User: The target is a GNAT family acetyltransferase from Sinobaca.

Target sequence: MIIPLNVEDADTAQRILELQRTAYRIEADMMETDDIPPMRDNESALKKCGESFYGYEHEGAVIGLVSYHLKEGMLELCRLVVSPSYFRKGIGRQLVEFVLREPSWDLATVCTGSVNEPALSLYKSEGFQEAEELEVSPGIILTRLEQTKAEAESIKKPS

Starting minibinder: GERERLRRFLERMGFSEEEIRRLERRFDRIRASYPPADPGALLLMYMVRIRGERLAPPGVEIPPDLFTAFDLTDEEIEAAMEALLEAR

Folding the sequences together gives this model.
Amino acid sequence: MIIPLNVEDADTAQRILELQRTAYRIEADMMETDDIPPMRDNESALKKCGESFYGYEHEGAVIGLVSYHLKEGMLELCRLVVSPSYFRKGIGRQLVEFVLREPSWDLATVCTGSVNEPALSLYKSEGFQEAEELEVSPGIILTRLEQTKAEAESIKKPS
Amino acid sequence: GERERLRRFLERMGFSEEEIRRLERRFDRIRASYPPADPGALLLMYMVRIRGERLAPPGVEIPPDLFTAFDLTDEEIEAAMEALLEAR
Repeated sequence: MIIPLNVEDADTAQRILELQRTAYRIEADMMETDDIPPMRDNESALKKCGESFYGYEHEGAVIGLVSYHLKEGMLELCRLVVSPSYFRKGIGRQLVEFVLREPSWDLATVCTGSVNEPALSLYKSEGFQEAEELEVSPGIILTRLEQTKAEAESIKKPS
Repeated sequence: GERERLRRFLERMGFSEEEIRRLERRFDRIRASYPPADPGALLLMYMVRIRGERLAPPGVEIPPDLFTAFDLTDEEIEAAMEALLEAR
């Protein structure tokens, strides 16, 4: 069940932070470090980020989350996090599809690492197309993917 | 299984035997830390990271977003692994 997550509620904020730390731990271990920026997130940052949060709840636990900005018709997917124990169960796709049902966007965007083929494949299967590569800081190259609402309606309506 | 597939991948990427054994130990540590994780998904993610590190220009980092959500089907995982084995 996908539910809104109120980041102003301290218990909810802590559950978000715990899920993020668990999911990012795999990547930190692969980078042979204990510290990467997403793991330094905190309750104050969640309250100030301006993102809308939704969680996938299962048996009283939030095992996945998605967040986005929506401003002036532009929807920007900000976070997509699934507990590693729940990979490959359709939770990530359900969260993305849930956000794309938002009625008031003209353009949806998402960024991921240019070498992250699993993420690129996931977003393309959801109707996104690669738009550009960005060097967002020295040594960090991302691919931005985009989808217009008109294209999304055309793809989803044929049957 | 997984270990044989990882070794073949590392050999095709041109790593030395010493490098291969180091990278195999690195993967073993990761897998031991995440035993509930899907082994095929974890292997693909690792191969993607290693390939990116090998091919990246000097000073380019691979961002930490490879493993925050993974939702590929078995068929998509196999296709991605075949693509990685054919590229270099």

Expert: Every structure and outcome here comes from computation rather than measurement.

User: True or false: D38R with D65E changes binding very little.

Expert: False; predicted binding deteriorates sharply. The binder's loop residue Asp38 originally forms a salt bridge with target Arg88, which an arginine would probably repel. Binder Asp65 hydrogen-bonds to target Asn116 but lies near the target's Glu27, and glutamate retains that like charge. The variant has no reliable placement, so its new contacts are unknown.

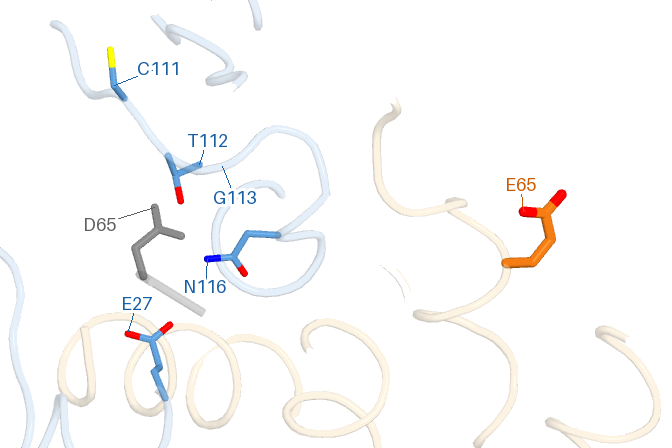
D65E is overlaid near target Glu27 and Asn116, with the old side chain gray, the new one orange and target residues blue. Dashes in these pictures mark polar contacts in a single prediction; the text counts only contacts that most of the models share.

User: How do V48I, V60E and F70Y alter recognition of the target?

Expert: Modelled recognition becomes much worse, with no clear docking position. In the parent sequence, helical Val48 touches target Pro118, loop residue Phe70 lies against target Phe87, Arg88 and Pro118, and Val60 makes no lasting contact. Added bulk around Pro118 may fit poorly.

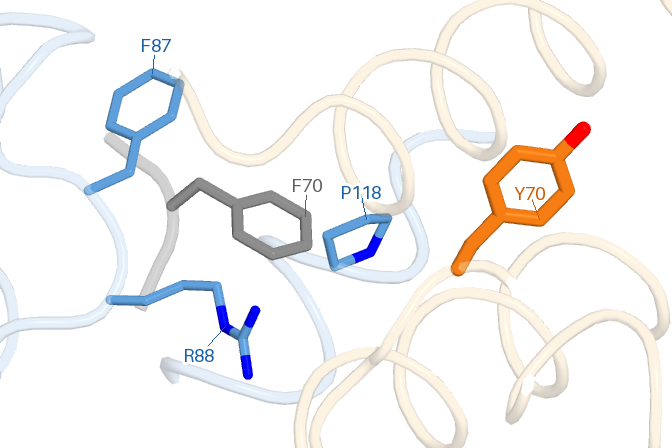
F70Y is shown with target Phe87, Arg88 and Pro118.

User: Would the L66R, T68F, L72P variant bind less well than the parent sequence?

Expert: Yes, far less well in the prediction, and its placement is uncertain. In the binder's loop, Leu66 and Leu72 make backbone hydrogen bonds to target Glu27 and Arg88 respectively, while Thr68 bonds to the backbone of target Leu80. Phenylalanine lacks threonine's hydroxyl, and proline could distort the loop.

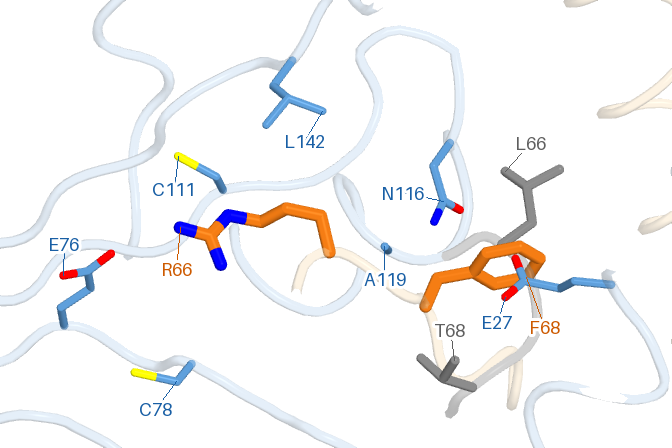
T68F and L66R appear with target Glu27, Cys111 and Asn116.

User: If the binder carried P63R and D71F, would binding get stronger?

Expert: No, it is expected to weaken. Binder Pro63 rests on target Ile140 and Leu142. Further along that loop, Asp71 hydrogen-bonds to the target backbone at Lys89, Gly90 and Arg93 and pairs with Arg93's charge. Phenylalanine can do neither, though the new contacts are unresolved.

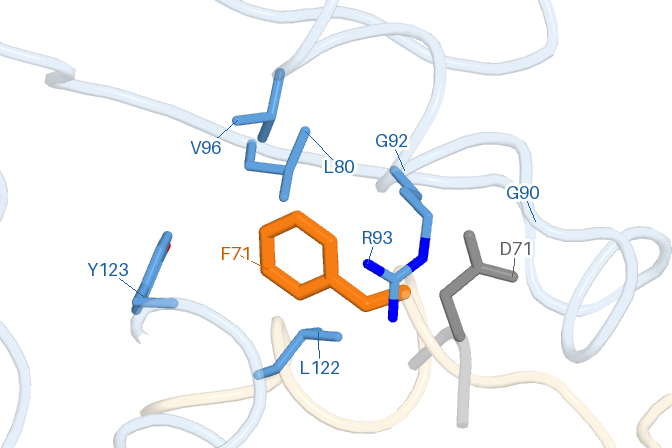
D71F is shown with target Gly90, Gly92 and Arg93.

User: True or false: with I30K and E76D, the binder no longer binds as well as the parent sequence.

Expert: True; computed binding is much poorer, without a dependable arrangement. Both binder positions are helical: Ile30 touches target Met30, and Glu76 forms a salt bridge with target Arg93. Lysine puts charge into a hydrophobic contact, and the shorter aspartate may not reach its partner.

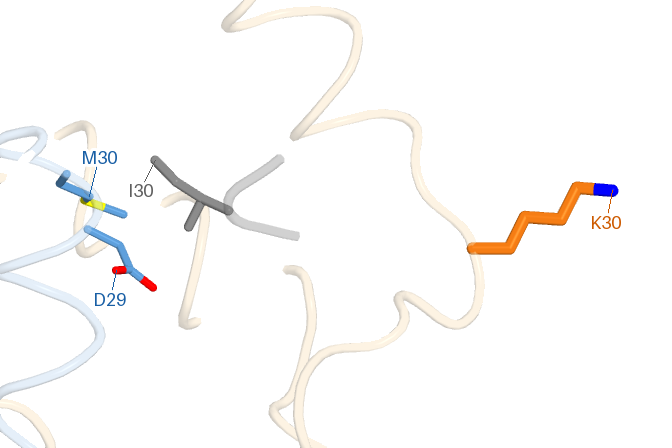
I30K appears beside target Asp29 and Met30.

User: What outcome would you anticipate from D38S with A69H?

Expert: A steep predicted decline. Serine removes the binder's charge pairing with target Arg88, and histidine replaces the small loop residue Ala69 against hydrophobic target Leu80 and Val82. With no trustworthy model of the new complex, either could be responsible.

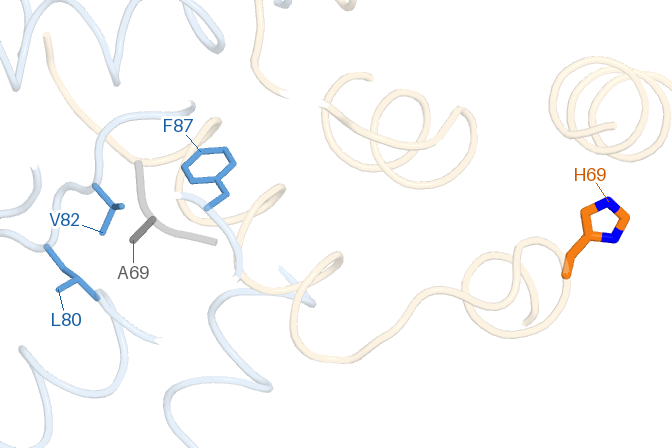
A69H is shown with target Leu80, Val82 and Phe87.

User: True or false: L72S with E76M makes little difference to binding.

Expert: False; modelled binding falls a long way, and the docking becomes unclear. Binder Leu72 originally lies against target Pro118, and serine offers less hydrophobic surface. Methionine cannot maintain binder Glu76's salt bridge to target Arg93.

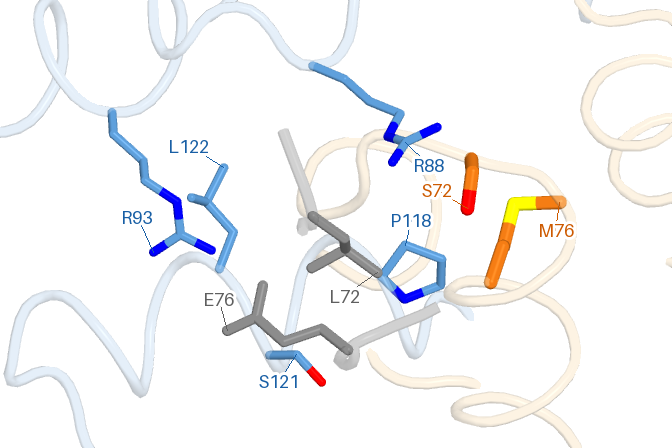
L72S and E76M appear with target Arg88, Arg93 and Pro118.

User: How do T68E and D71A affect recognition?

Expert: Predicted recognition worsens greatly. The binder's Thr68 and Asp71 both hydrogen-bond to target backbone. The new geometry is uncertain, but alanine has no side-chain acceptor, and glutamate probably suits the site beside target Tyr24 and Val81 poorly.

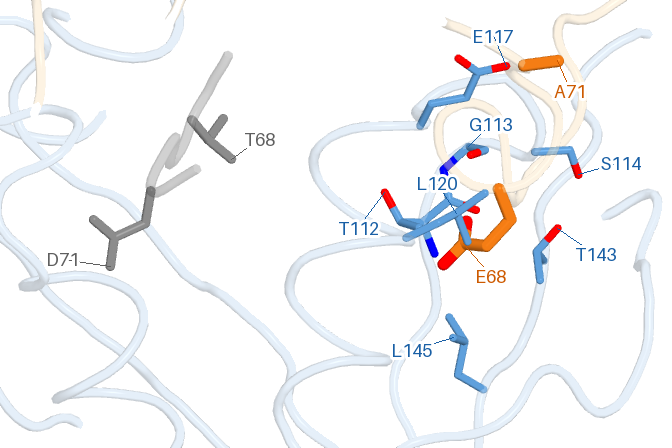
D71A and T68E are shown with target Thr112, Gly113 and Glu117.

User: Would the R49M, L66N variant bind less well than the parent sequence?

Expert: No, it is predicted to bind better, and it becomes the parent sequence. The binder's helical Arg49 touches target Met30 and Met31; Met49 keeps only Met30, but an uncharged side chain may suit that greasy patch. In the binder's loop, Asn66 exchanges leucine's contacts with target Glu27 and Asn116 for one with Leu80. Elsewhere, binder Ala37, Leu42 and Arg51 gain contacts with target Pro84, Ile26 and Val115 respectively, while binder Ala69 leaves target Val82. Neither substitution can be credited alone.

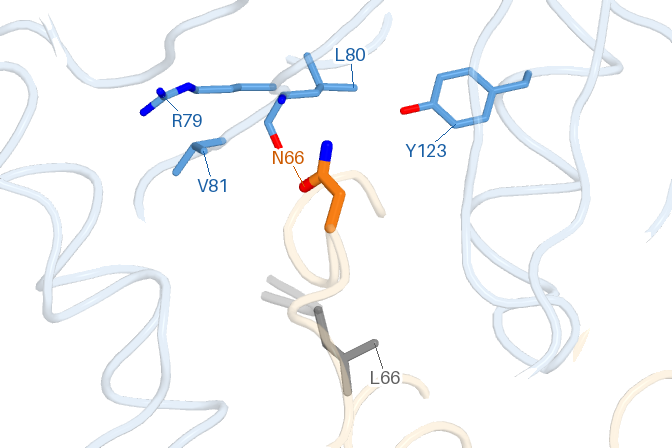
L66N appears with target Leu80, Val81 and Tyr123.

User: Would R26Q, L44I and A69Y strengthen binding?

Expert: No, computed binding stays about the same, so the parent sequence is kept. In the binder's helices, Gln26 trades arginine's salt bridge with target Glu32 for a hydrogen bond to target Met30's backbone, and Ile44 preserves the contact with target Pro118. Binder Tyr69 reaches target Ala119, whereas alanine only grazes Leu80 and Leu122. The binder also loses Arg29's salt bridge to target Glu32 and Met45's contact with target Phe87, so gains and losses may cancel.

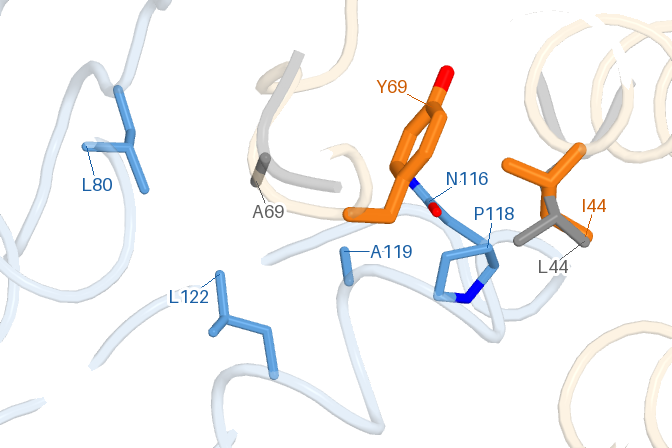
A69Y and L44I are shown with target Leu80, Pro118 and Ala119.

User: True or false: with A37S and G52Q, binding no longer matches that of the parent sequence.

Expert: True; it is predicted to be far weaker, with no settled placement. The binder's loop residue Ala37 sits against target Pro84 and Phe87, while its helical Gly52 just brushes target Val115. Serine's hydroxyl may be unwelcome on that nonpolar surface, though the effects are not separated.

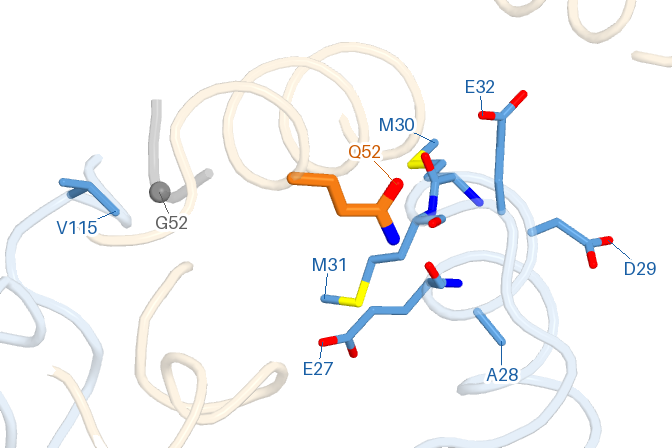
G52Q appears with target Met30, Met31 and Val115.

User: What would you expect from D38V with T68R?

Expert: A large decline in modelled binding. Valine cannot form binder Asp38's salt bridge with target Arg88. Binder Thr68 bonds to the backbone of target Leu80 and Val82, where arginine may be too long, although its position cannot be assigned reliably.

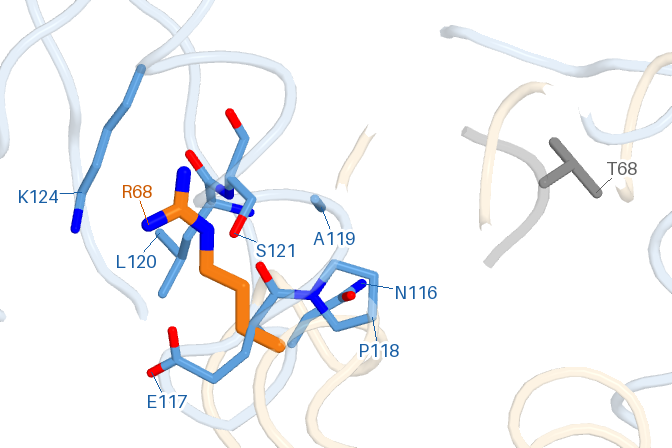
T68R is shown with target Asn116, Pro118 and Ala119.

User: True or false: R26N, V48F and T68K together change binding very little.

Expert: False; predicted binding drops severely, leaving no credible docking. Asparagine gives up binder Arg26's salt bridge with target Glu32. Phenylalanine may crowd binder Val48's site against target Val115, Asn116 and Pro118, and lysine is unlikely to reproduce threonine's close fit to the target strand.

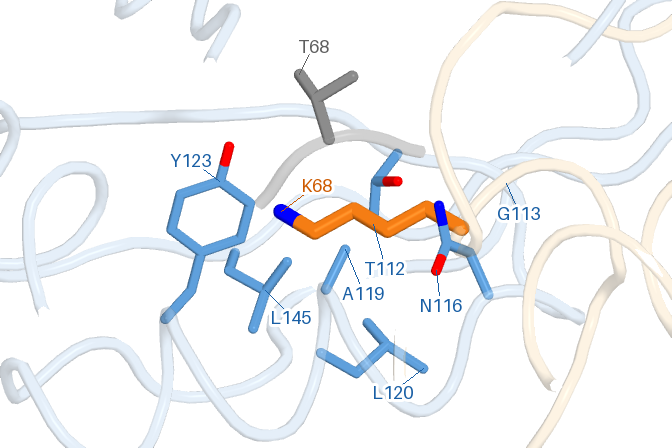
T68K appears with target Thr112, Asn116 and Tyr123.

User: How do P36D, A41N and G52Q alter recognition?

Expert: Computed recognition improves, and this variant becomes the parent sequence. Unlike glycine, binder Gln52 lies against both target Val115 and Ile140 and hydrogen-bonds to the backbone of target Gly139. The binder's helical Asn41 keeps alanine's contacts with target Phe87 and Arg88, while its loop residue Asp36 only skims target Pro84 and proline's former partner, Ser85. Binder Met49 and Pro64 gain target Met31 and Tyr24 respectively, but binder Phe70 and Leu72 lose backbone hydrogen bonds to target Arg88. Glutamine's reach plausibly helps, yet G52Q fares badly alongside A37S, so it guarantees nothing.

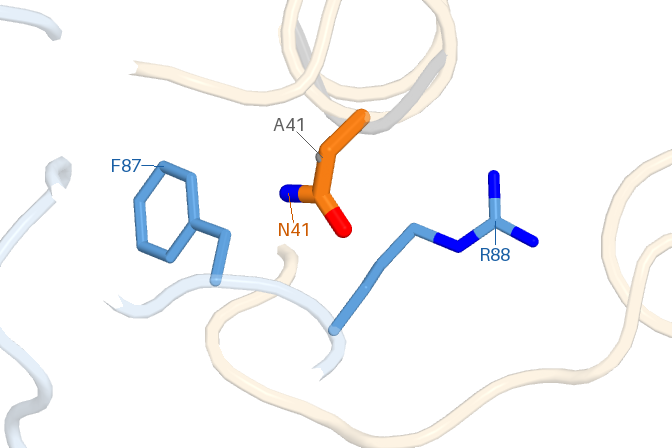
A41N is shown beside target Phe87 and Arg88.

User: Would the G40L, L44A variant bind less well than the parent sequence?

Expert: No, it is predicted to bind far better, and both substitutions are kept. They share a binder helix: Leu40 rests on target Arg88, where glycine has no stable contact, and Ala44 nearly gives up leucine's contact with target Pro118. Binder Asp71 gains a hydrogen bond to target Lys89's backbone and a contact with Gly92, and binder Leu72 recovers its bond to Arg88, although the contacts just gained with target Met31 and Tyr24 disappear. Leucine may cover arginine's aliphatic stem while alanine lets the loop settle, but their shares are unknown.

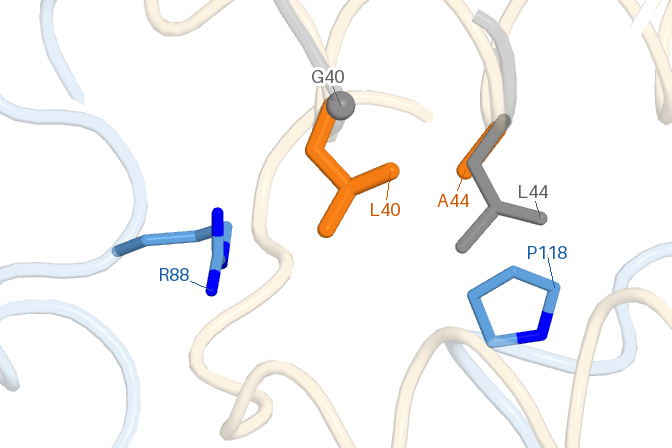
L44A and G40L appear with target Arg88 and Pro118.

User: Which design is best overall?

Expert: The one carrying P36D, G40L, A41N, L44A, R49M, G52Q and L66N, whose predicted binding is far better than the starting design's.

Final sequence: GERERLRRFLERMGFSEEEIRRLERRFDRIRASYPDADPLNLLAMYMVMIRQERLAPPGVEIPPDNFTAFDLTDEEIEAAMEALLEAR

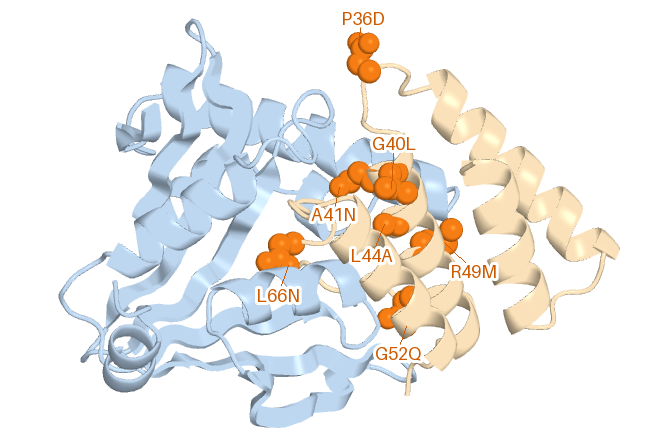
The whole final complex shows the target in pale blue, the binder in pale orange and the substituted side chains as orange spheres.

User: What does this target want from a binder?

Expert: Because the substitutions come in groups, individual preferences are inferences. The predictions favor a binder loop with compact Thr68 against target Tyr24 and Phe87, Asp71 bonding to the target backbone from Arg88 to Arg93, and hydrophobic Phe70 and Leu72 on target Pro118. They favor acidic binder residues at 38 and 74 facing target Arg88, and at 76 facing target Arg93, with nonpolar Ile30, Met45 and Met49 around target Met30.

The favored binder combinations are Met49 with Asn66, Gln52 with Asp36 and Asn41, and especially hydrophobic Leu40 with small Ala44. Binder positions 26 and 69 tolerate some change, depending on the accompanying substitutions. The predictions argue against bulky or charged residues at binder position 68, removing the acids at 38, 71 or 76, and adding polarity at 30, 37 or 72.